Biochemist: We have two sequences to discuss, and residue numbers simply run along each chain, not by an antibody scheme. The target is an AlpA family phage regulatory protein from Pseudomonas, possibly only one domain of it: MSQAEVTESQRTVDELLPTRLVEKATGLERQTLVRLPGFPRFVVLSMRADGRPAKIAWLKSEVDAWILARAAQRKPTQAPTEPA
The starting binder is a nanobody: QVQLVESGGGLVQTGGSLRLSCAASGRTSDIFEVGWFRQAPGKEREFVSSILWIQGETFYANSVKGRFTISRDNAKNTVYLQMNSLKAEDTAVYYCAARTDPDSDSPKDFGMDYWGQGTQVTVSS

The two are predicted to dock like this:
């Protein structure tokens, strides 16, 4: 109870990340990300007068969770011993 | 960086159909959205239809809903506009355009970064 409450009380309002920052954080291009089955979907921030989306973004917490889930699946690597 | 070439325009009678093609080349992986716009003589360019490049979600101007269908052939980097039940009011030069920056909300040029040269559609009675 109190440990969970302390953890929850430290959370702040989520962030909306533009595409460029999501690409930097993941190391993947947008067109790859939107095709990945488990990657979070973008949200539309604003609409143009003709009804088309104007600006999109992603929730930082969802992107971070995806990154952590990918890190949890990695296999151990051996430290490099002999480069050139 | 992105080049767009329209084709498929022509003369057709009222009630007829045409299919326009927009072939994209260059850095096509950068494309976020492709759209069709049109301009009749003496009028301003107006939005017709668009599709999100990867997601496939489509958008239509009210004047063409139910008559026009936009689609993409993923294998060919080509977007199509199927135009059915054509009316005289549909006569215009049709332009294909592409937007590459989903982080921009600029209103200039309908938010489009690259434009084709246009293809003429003429609907006669």
């Amino acid at each position: 109870m109190s440990q969970a409450e302390v953890t929850e009380s430290q959370r702040t309002v989520d962030e909306l990340l533009p595409t460029r920052l999501v690409e930097k954080a993941t190391g993947l291009e947008r067109q790859t990300l939107v095709r990945l089955p488990g990657f979070p979907r973008f949200v539309v921030l604003s609409m143009r007068a003709d009804g088309r989306p104007a600006k999109i973004a992603w929730l930082k917490s969802e992107v971070d969770a995806w990154i952590l889930a990918r890190a949890a699946q990695r296999k151990p690597t051996q430290a490099p011993t002999e480069p050139a | 960086q992105v080049q767009l070439v329209e084709s498929g325009g022509g003369l057709v009678q009222t009630g007829g159909s045409l299919r326009l093609s927009c072939a994209a080349s260059g850095r096509t992986s950068d494309i976020f959205e492709v759209g069709w716009f049109r301009q009749a003589p003496g009028k301003e360019r107006e939005f017709v239809s668009s599709i999100l490049w990867i997601q496939g979600e489509t958008f239509y101007a009210n004047s063409v809903k139910g008559r026009f269908t936009i689609s993409r052939d993923n294998a060919k980097n080509t977007v199509y506009l199927q135009m059915n039940s054509l009316k005289a009011e549909d006569t215009a030069v049709y332009y294909c355009a592409a937007r590459t920056d989903p982080d921009s909300d600029s209103p200039k040029d309908f938010g489009m970064d690259y434009w084709g040269q246009g293809t003429q559609v003429t609907v006669s009675s």
Where does the one sit on the other?

Structural biologist: On a strongly basic face of the target. Helices supply Thr19, Arg30, Gln31, Thr32, Val34 and Arg35; a strand supplies Ala54, Lys55 and Ile56; loops add Arg41, Phe42, Arg48, Asp50, Gly51, Arg52, Pro53 and Trp58. In among all that positive charge are greasy spots, chiefly Val34, Phe42 and Ile56. The binder's three CDR loops all take part, with some help from the framework. Both the structures and the verdicts on binding here are computed from models of the complex, not measured.

Biochemist: The first round is p.Pro102Arg, in CDR3. The binder's Pro102 rests against Thr19 and Ile56 of the target and shares a backbone-to-backbone hydrogen bond with Ile56. Which direction does binding move with this change?

Structural biologist: Downward, by the prediction, so the starting design remains the template. The model finds no placement for Arg102 that it can trust. A likely reason is that a long, charged side chain is a poor replacement for a compact, nonpolar one beside Ile56.

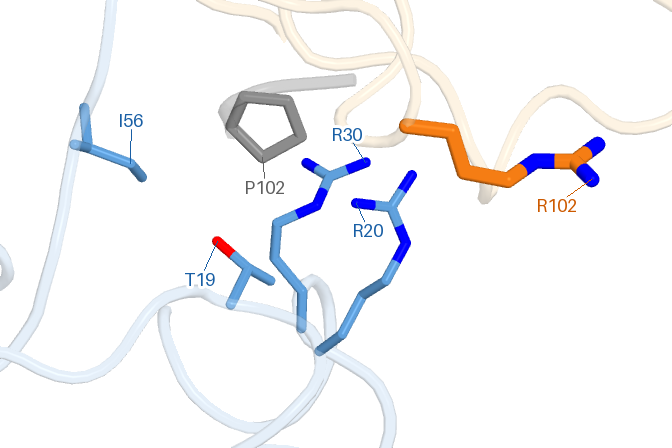
Close-up of p.Pro102Arg, the variant laid onto the earlier design's pose, with the old side chain in gray, the new one in orange and the target's Thr19, Arg20, Arg30 and Ile56 in blue. Throughout, dashed lines are the polar contacts of just the one model drawn; only those that persist from model to model count as bonds in the text.

Biochemist: Next is p.Phe32Thr, in CDR1. Phe32 lies against the target's Arg30, Phe42 and Ile56. Is this variant a gain or a loss for binding, in your view?

Structural biologist: Seemingly a loss, and the template is unchanged. In the model Thr32 holds no lasting contact with the target. CDR3 suffers too: Pro102 loses its backbone bond with Ile56, and Asp103 loses its packing on Thr19 and its hydrogen bond to the backbone of Arg20. Threonine is probably too small to fill the space of an aromatic ring.

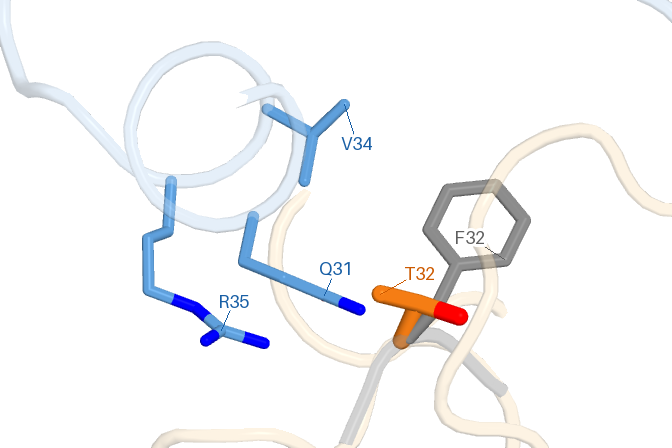
Close-up of p.Phe32Thr, the old binder laid onto the new pose, with the target's Gln31, Val34 and Arg35.

Biochemist: Then p.Arg99Met, in CDR3. Arg99 is an odd one: it sits near Arg48 and Arg52 of the target, like charge facing like, yet its side chain also hydrogen-bonds to the backbone of Pro53 and Ala54. What would you expect the change to do to the strength of binding?

Structural biologist: Probably weaken it, so the template stays. Met99 only grazes Arg48 and Arg52. Thr100 gains a backbone hydrogen bond to Arg30, but Phe59 no longer packs on Arg52, and Pro102 loses its contacts with Thr19 and Ile56. Methionine removes the awkward charge, but its side chain can't replace those hydrogen bonds, which presumably matter more.

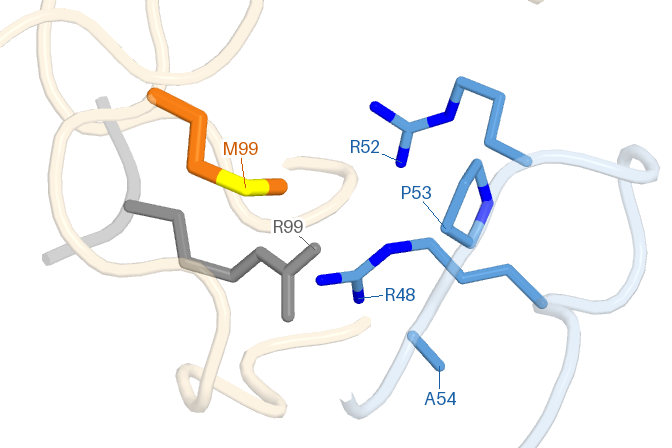
Close-up of p.Arg99Met, with the target's Arg48, Arg52, Pro53 and Ala54.

Biochemist: Moving to CDR2, p.Gln55Tyr. Gln55 packs on the target's Phe42 alone. Does the change improve or worsen binding to the target?

Structural biologist: It improves it, according to the prediction, and the Tyr55 design becomes the template. Tyr55 reaches across Val34, Arg41 and Phe42, and nearby Glu57 gains a salt bridge with Arg41. The larger aromatic side chain likely covers more of this partly greasy patch than glutamine can.

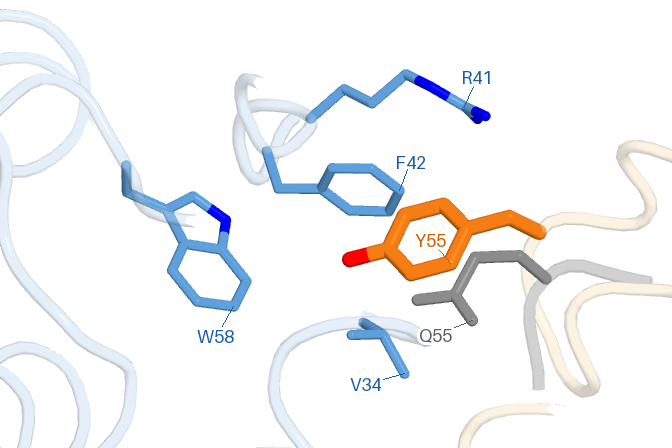
Close-up of p.Gln55Tyr, with the target's Val34, Arg41, Phe42 and Trp58.

Biochemist: On that template, p.Asp103Ser in CDR3. Asp103 looks busy: it packs on Pro18 and Thr19, hydrogen-bonds to Thr19 through both that residue's backbone and its side chain, and forms a salt bridge with Arg20. Which way does binding go?

Structural biologist: Nowhere; it is predicted to stay flat, and the Tyr55 design is kept. Ser103 retains only a hydrogen bond to the side chain of Thr19. The contacts don't explain why losing the rest, salt bridge included, costs so little.

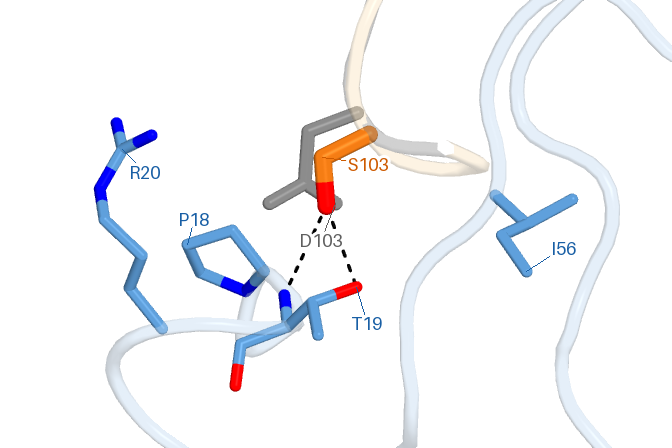
Close-up of p.Asp103Ser, with the target's Pro18, Thr19, Arg20 and Ile56.

Biochemist: Now p.Thr100Asn, also in CDR3. Thr100 makes only glancing contact with the target's Arg30. Would you call the variant a gain or a loss?

Structural biologist: Seemingly a gain, on the modelled evidence, and it becomes the template. Asn100 makes a hydrogen bond to Arg30, but through its backbone. The loop beyond it shifts its contacts: Asp103 now packs on Lys55 and bonds to the backbone of Ile56 instead of that of Thr19, while Ser104 pairs backbone to backbone with Ala54. So the benefit may come from how the loop settles, since the asparagine side chain itself shows no contact that would account for it.

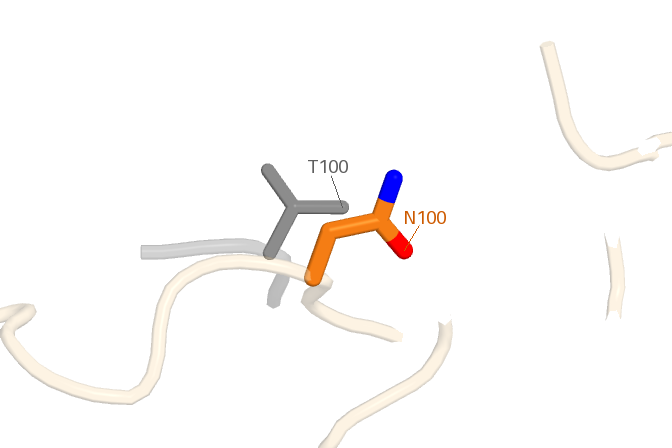
Close-up of p.Thr100Asn, where no target residue is close enough to be drawn.

Biochemist: With Asn100 in place, p.Asp103Glu comes up. Asp103 now packs on Lys55 and its side chain hydrogen-bonds to the backbone of Ile56. What should this do to the strength of binding, if anything?

Structural biologist: Probably weaken it, so Asp103 is retained. Glu103 turns back to Pro18 and Thr19, bonding to Thr19's backbone and side chain. Arg99 gains a bond to the backbone of Ala54, but Ser104 loses its own pairing with that residue. The charge is the same, so the extra length is the likely culprit.

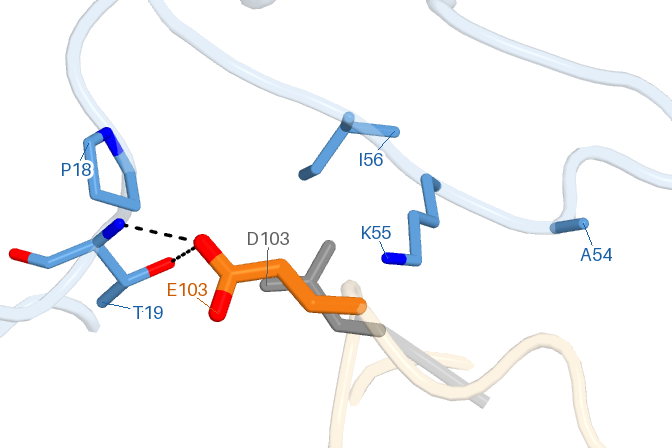
Close-up of p.Asp103Glu, with the target's Pro18, Thr19, Ala54, Lys55 and Ile56.

Biochemist: Back to CDR1 for p.Ser29Phe. In the present template Ser29 just brushes Gln31 and Arg35 of the target. Does the change improve or worsen binding?

Structural biologist: Improves it, as predicted, and the Phe29 design is the new template. Phe29 packs on Gln31, Thr32 and Arg35, and its backbone hydrogen-bonds to Arg35. A broad aromatic ring probably offers this helix surface, arginine included, far more to lie against than a serine does.

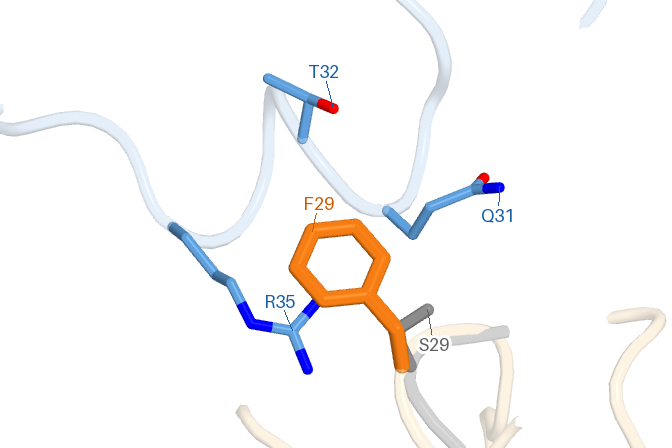
Close-up of p.Ser29Phe, with the target's Gln31, Thr32 and Arg35.

Biochemist: A few positions along is p.Glu33Gly. Glu33 forms a salt bridge with the target's Arg52. Which direction does binding move?

Structural biologist: Downward, and the predicted drop is large. The template keeps Glu33. Gly33 has no steady contact with the target, and CDR1 rearranges: Asp30 and Ile31 gain backbone bonds to Arg35 and Phe32 packs on Val34, but Phe29 lets go of Gln31, and Asp30 loses its bonds to Arg30 and Gln31. Removing a negative charge from a site this basic is the plainest explanation, though glycine's flexibility could contribute.

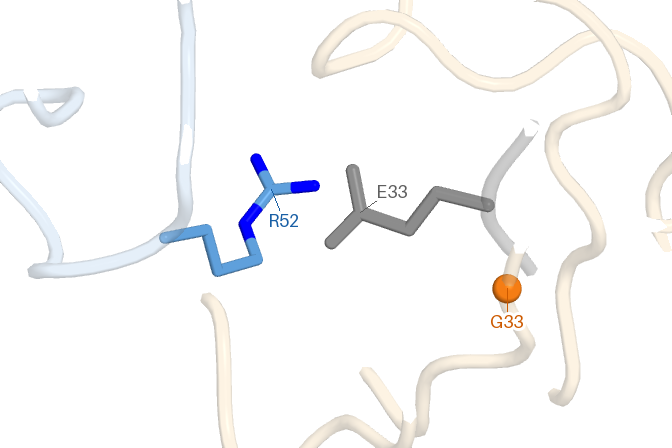
Close-up of p.Glu33Gly, with the target's Arg52.

Biochemist: In CDR2, p.Ile54Val. Ile54 packs on the target's Val34 and Arg35. Gain or loss?

Structural biologist: Seemingly neither; the models call it a wash, and the template keeps isoleucine. Val54 packs on the same pair. Both side chains are branched and greasy, and the slightly smaller one seems to serve as well.

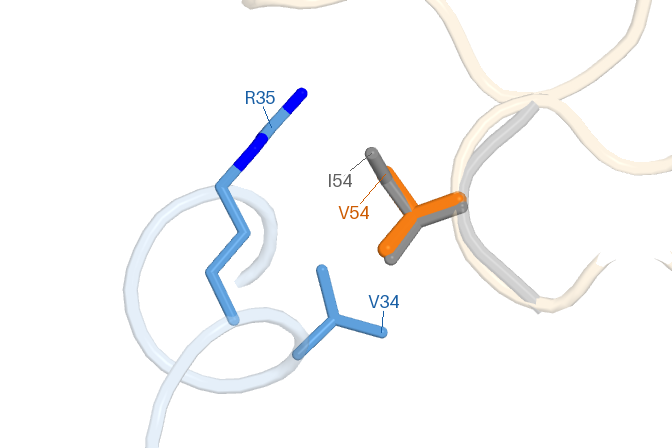
Close-up of p.Ile54Val, with the target's Val34 and Arg35.

Biochemist: Returning to position 100 with p.Asn100Leu. Asn100 gives a backbone hydrogen bond to Arg30. What would you expect of leucine there?

Structural biologist: Probably weaker binding, so asparagine stays in the template. Leu100 hardly meets Arg30. Arg99 comes close to Arg48 while bonding to the backbone of Ala54, and Asp103 bonds to Thr19's side chain but gives up the backbone of Ile56. Ser104 loses its pairing with Ala54. A greasy side chain finds no greasy partner here, which may be part of the reason.

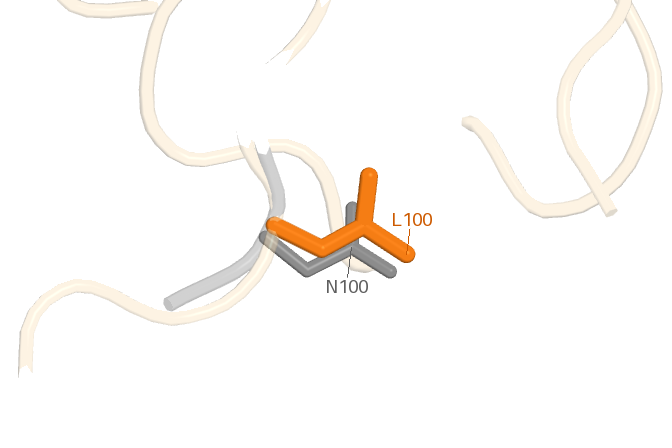
Close-up of p.Asn100Leu, where no target residue is close enough to be drawn.

Biochemist: Then p.Phe110Gly, late in CDR3. Phe110 is listed only for backbone hydrogen bonds to Arg48 and Arg52 of the target. Does losing the ring improve or worsen binding?

Structural biologist: Neither; it looks neutral in the prediction, and the template is left alone. Gly110 keeps the same backbone bonds, and Phe59 additionally packs on Gly51. Those bonds don't depend on the side chain, which fits the flat result.

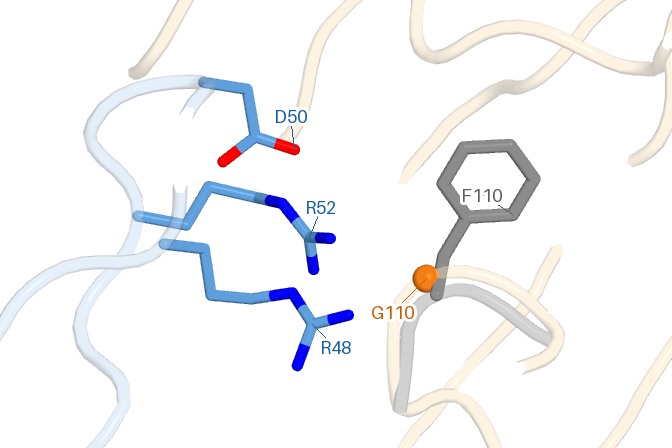
Close-up of p.Phe110Gly, with the target's Arg48, Asp50 and Arg52.

Biochemist: Nearby is p.Pro107Met. Pro107 has only a faint touch on the target's Arg48. Which way does binding shift?

Structural biologist: Nowhere that the prediction can see, so proline remains. Met107 touches Arg48 just as faintly. The position appears to lie at the margin of the interface, where a longer nonpolar side chain finds nothing more to hold.

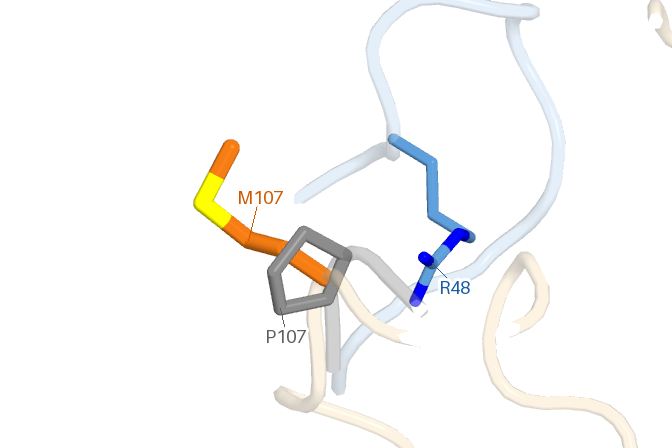
Close-up of p.Pro107Met, with the target's Arg48.

Biochemist: Position 99 again, this time p.Arg99Asn. In this template Arg99 sits near Arg52 and its side chain hydrogen-bonds to the backbone of Pro53. Is the variant a gain or a loss?

Structural biologist: Seemingly a loss, and Arg99 stays. Asn99 has no steady contact with the target. Elsewhere in CDR3, Ser104 loses its pairing with Ala54, while Ser106 and Phe110 lose backbone bonds to Arg48. Asparagine is polar enough to hydrogen-bond but is probably too short to reach.

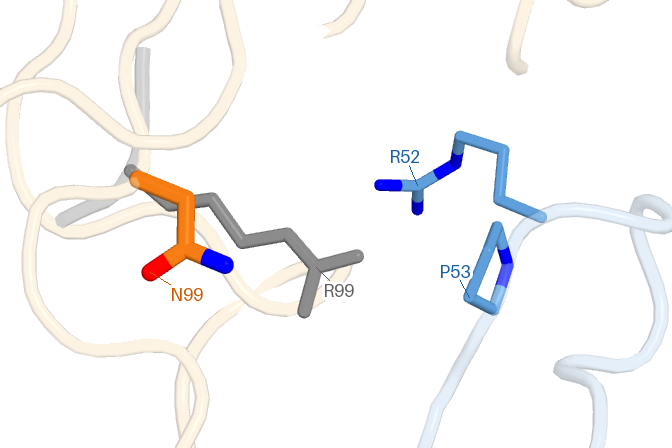
Close-up of p.Arg99Asn, with the target's Arg52 and Pro53.

Biochemist: Now p.Tyr55Phe, which removes just a hydroxyl. Tyr55 packs on the target's Val34, Arg41 and Phe42. What happens to the strength of binding, if anything?

Structural biologist: It probably weakens, so tyrosine is kept. Phe55 packs on the very same residues, so the listed contacts don't explain the result. The hydroxyl is the only difference, which suggests that it helps in some way the contacts don't capture.

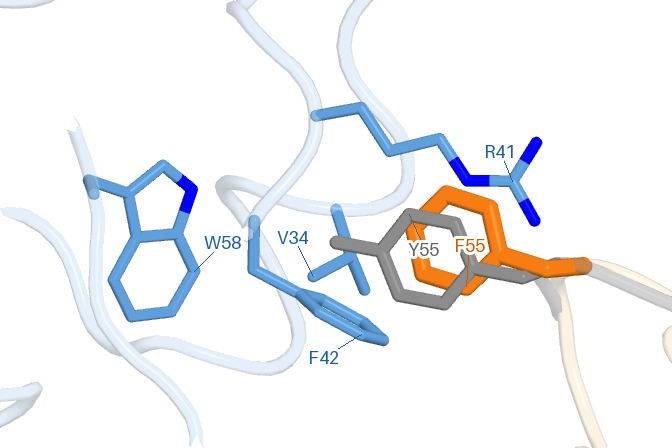
Close-up of p.Tyr55Phe, with the target's Val34, Arg41, Phe42 and Trp58.

Biochemist: What about p.Arg99Thr? The old residue is the same arginine, near Arg52 and bonded to the backbone of Pro53. Better or worse?

Structural biologist: Worse, and by a wide predicted margin; the template holds. Thr99 makes no lasting contact, Pro102 comes off Arg30, Ser104 loses its pairing with Ala54, and Ser106 loses its backbone bond to Arg48. As with asparagine, the side chain is likely too short to do arginine's job.

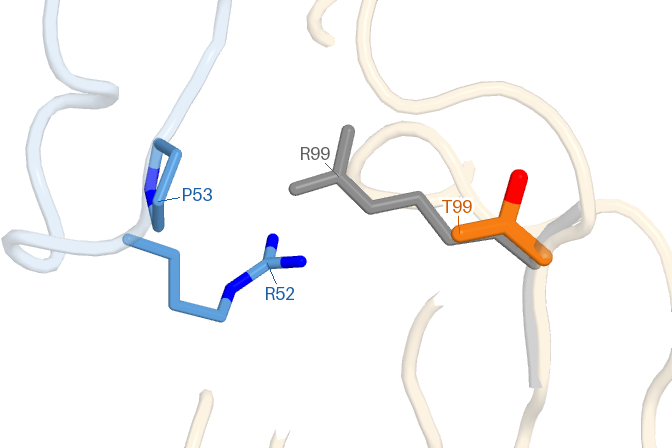
Close-up of p.Arg99Thr, with the target's Arg52 and Pro53.

Biochemist: One more look at position 100, with p.Asn100Phe. Asn100 still contributes its backbone bond to Arg30. Which direction does binding take?

Structural biologist: Downward, by the prediction, and asparagine stays. Phe100 scarcely meets Arg30, although Asp103 picks up a hydrogen bond to Thr19's side chain. Aromatic bulk appears to find no useful surface at this point, unlike at position 29.

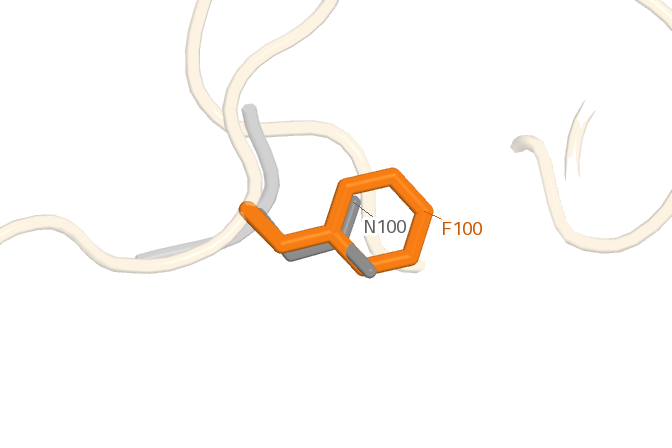
Close-up of p.Asn100Phe, where no target residue is close enough to be drawn.

Biochemist: And p.Tyr55Arg? Tyr55 is the residue spread over Val34, Arg41 and Phe42. Gain or loss?

Structural biologist: Seemingly a loss in the models, so Tyr55 stays. Arg55 still packs on Phe42 and its side chain bonds to that residue's backbone, but it sits near Arg41 and leaves Val34. In CDR1, Phe29 lets go of Gln31 and Arg35, and Asp30 loses its backbone bond to Arg30. New contacts do form: Ile31 to Arg35, Phe32 on Val34, and an Asp101 salt bridge with Arg30. Placing positive charge beside Arg41 is the likeliest fault.

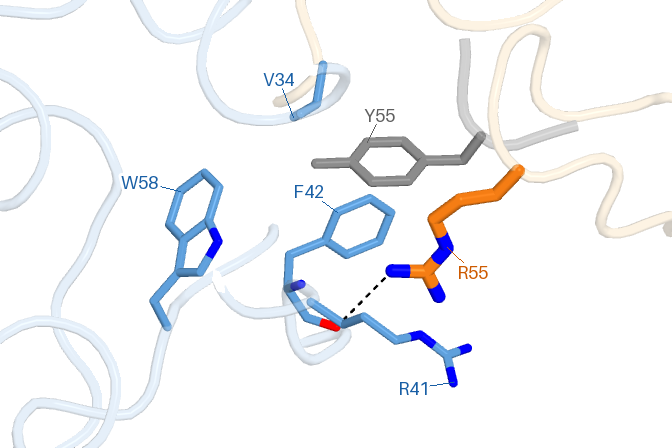
Close-up of p.Tyr55Arg, with the target's Val34, Arg41, Phe42 and Trp58.

Biochemist: Consider p.Phe29Tyr. Phe29 packs on Gln31, Thr32 and Arg35 and gives Arg35 a backbone hydrogen bond. What would you expect from the added hydroxyl?

Structural biologist: Probably nothing, so phenylalanine stays in the template. Tyr29 keeps Gln31, Arg35 and the backbone bond, losing only the packing on Thr32. Either aromatic ring seems to suit this surface.

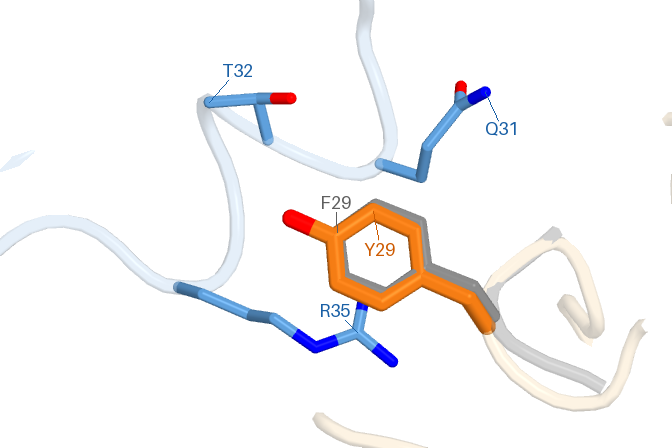
Close-up of p.Phe29Tyr, with the target's Gln31, Thr32 and Arg35.

Biochemist: Which design stands at the end, then?

Structural biologist: The one combining p.Gln55Tyr, p.Thr100Asn and p.Ser29Phe. It is predicted to bind far better than the starting nanobody, and its modelled interface is a confident one. Whether it binds in reality is unknown. Its sequence: QVQLVESGGGLVQTGGSLRLSCAASGRTFDIFEVGWFRQAPGKEREFVSSILWIYGETFYANSVKGRFTISRDNAKNTVYLQMNSLKAEDTAVYYCAARNDPDSDSPKDFGMDYWGQGTQVTVSS

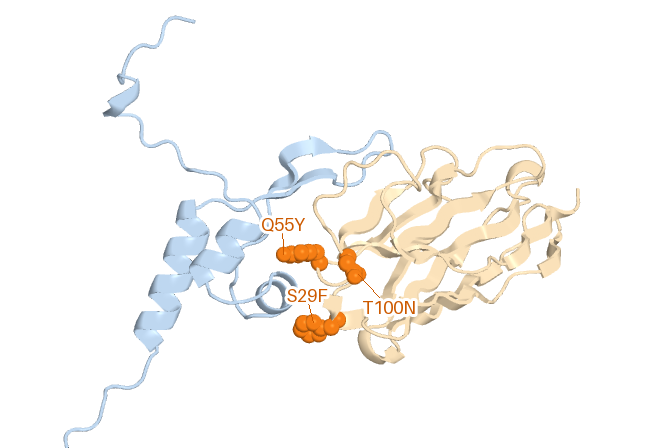
The whole final complex, with the target in pale blue, the binder in pale orange, and the side chains that differ from the start as orange spheres.

Biochemist: So what does this target want from a binder?

Structural biologist: The predictions favor broad aromatic side chains where the binder can lie over the mixed greasy and basic surface. At position 29, phenylalanine and tyrosine do equally well, and both look better than serine. Position 55 is choosier: tyrosine beats glutamine, phenylalanine and arginine, so both the ring and its hydroxyl seem to count. Phe32 also looks important, though threonine is the only replacement tried.

Biochemist: And the charged and polar positions?

Structural biologist: Keep an acid at position 33 to meet Arg52; its loss is among the most damaging changes, though only glycine tests it. Keep Arg99 as well. Methionine, asparagine and threonine all fail there, which suggests that a long side chain able to hydrogen-bond to the target's backbone outweighs the nearby like charge. At position 100, asparagine is favored over threonine, leucine and phenylalanine, apparently through the loop's backbone more than its own side chain. Position 103 is less clear: serine matches aspartate before Asn100 arrives, glutamate falls short after it, and serine isn't retested.

Biochemist: Where is there freedom, and what should be avoided?

Structural biologist: Isoleucine and valine look interchangeable at 54, and the side chains at 107 and 110 seem to matter little. What the predictions disfavor is new positive charge against this basic face, as with arginine at 55 and perhaps at 102, where compact proline does better. They also disfavor trimming Phe32, Glu33 or Arg99 down to something small, and putting greasy bulk at position 100. Arg99 is the reminder that charge alone doesn't settle the matter: what a side chain can reach and hold counts too.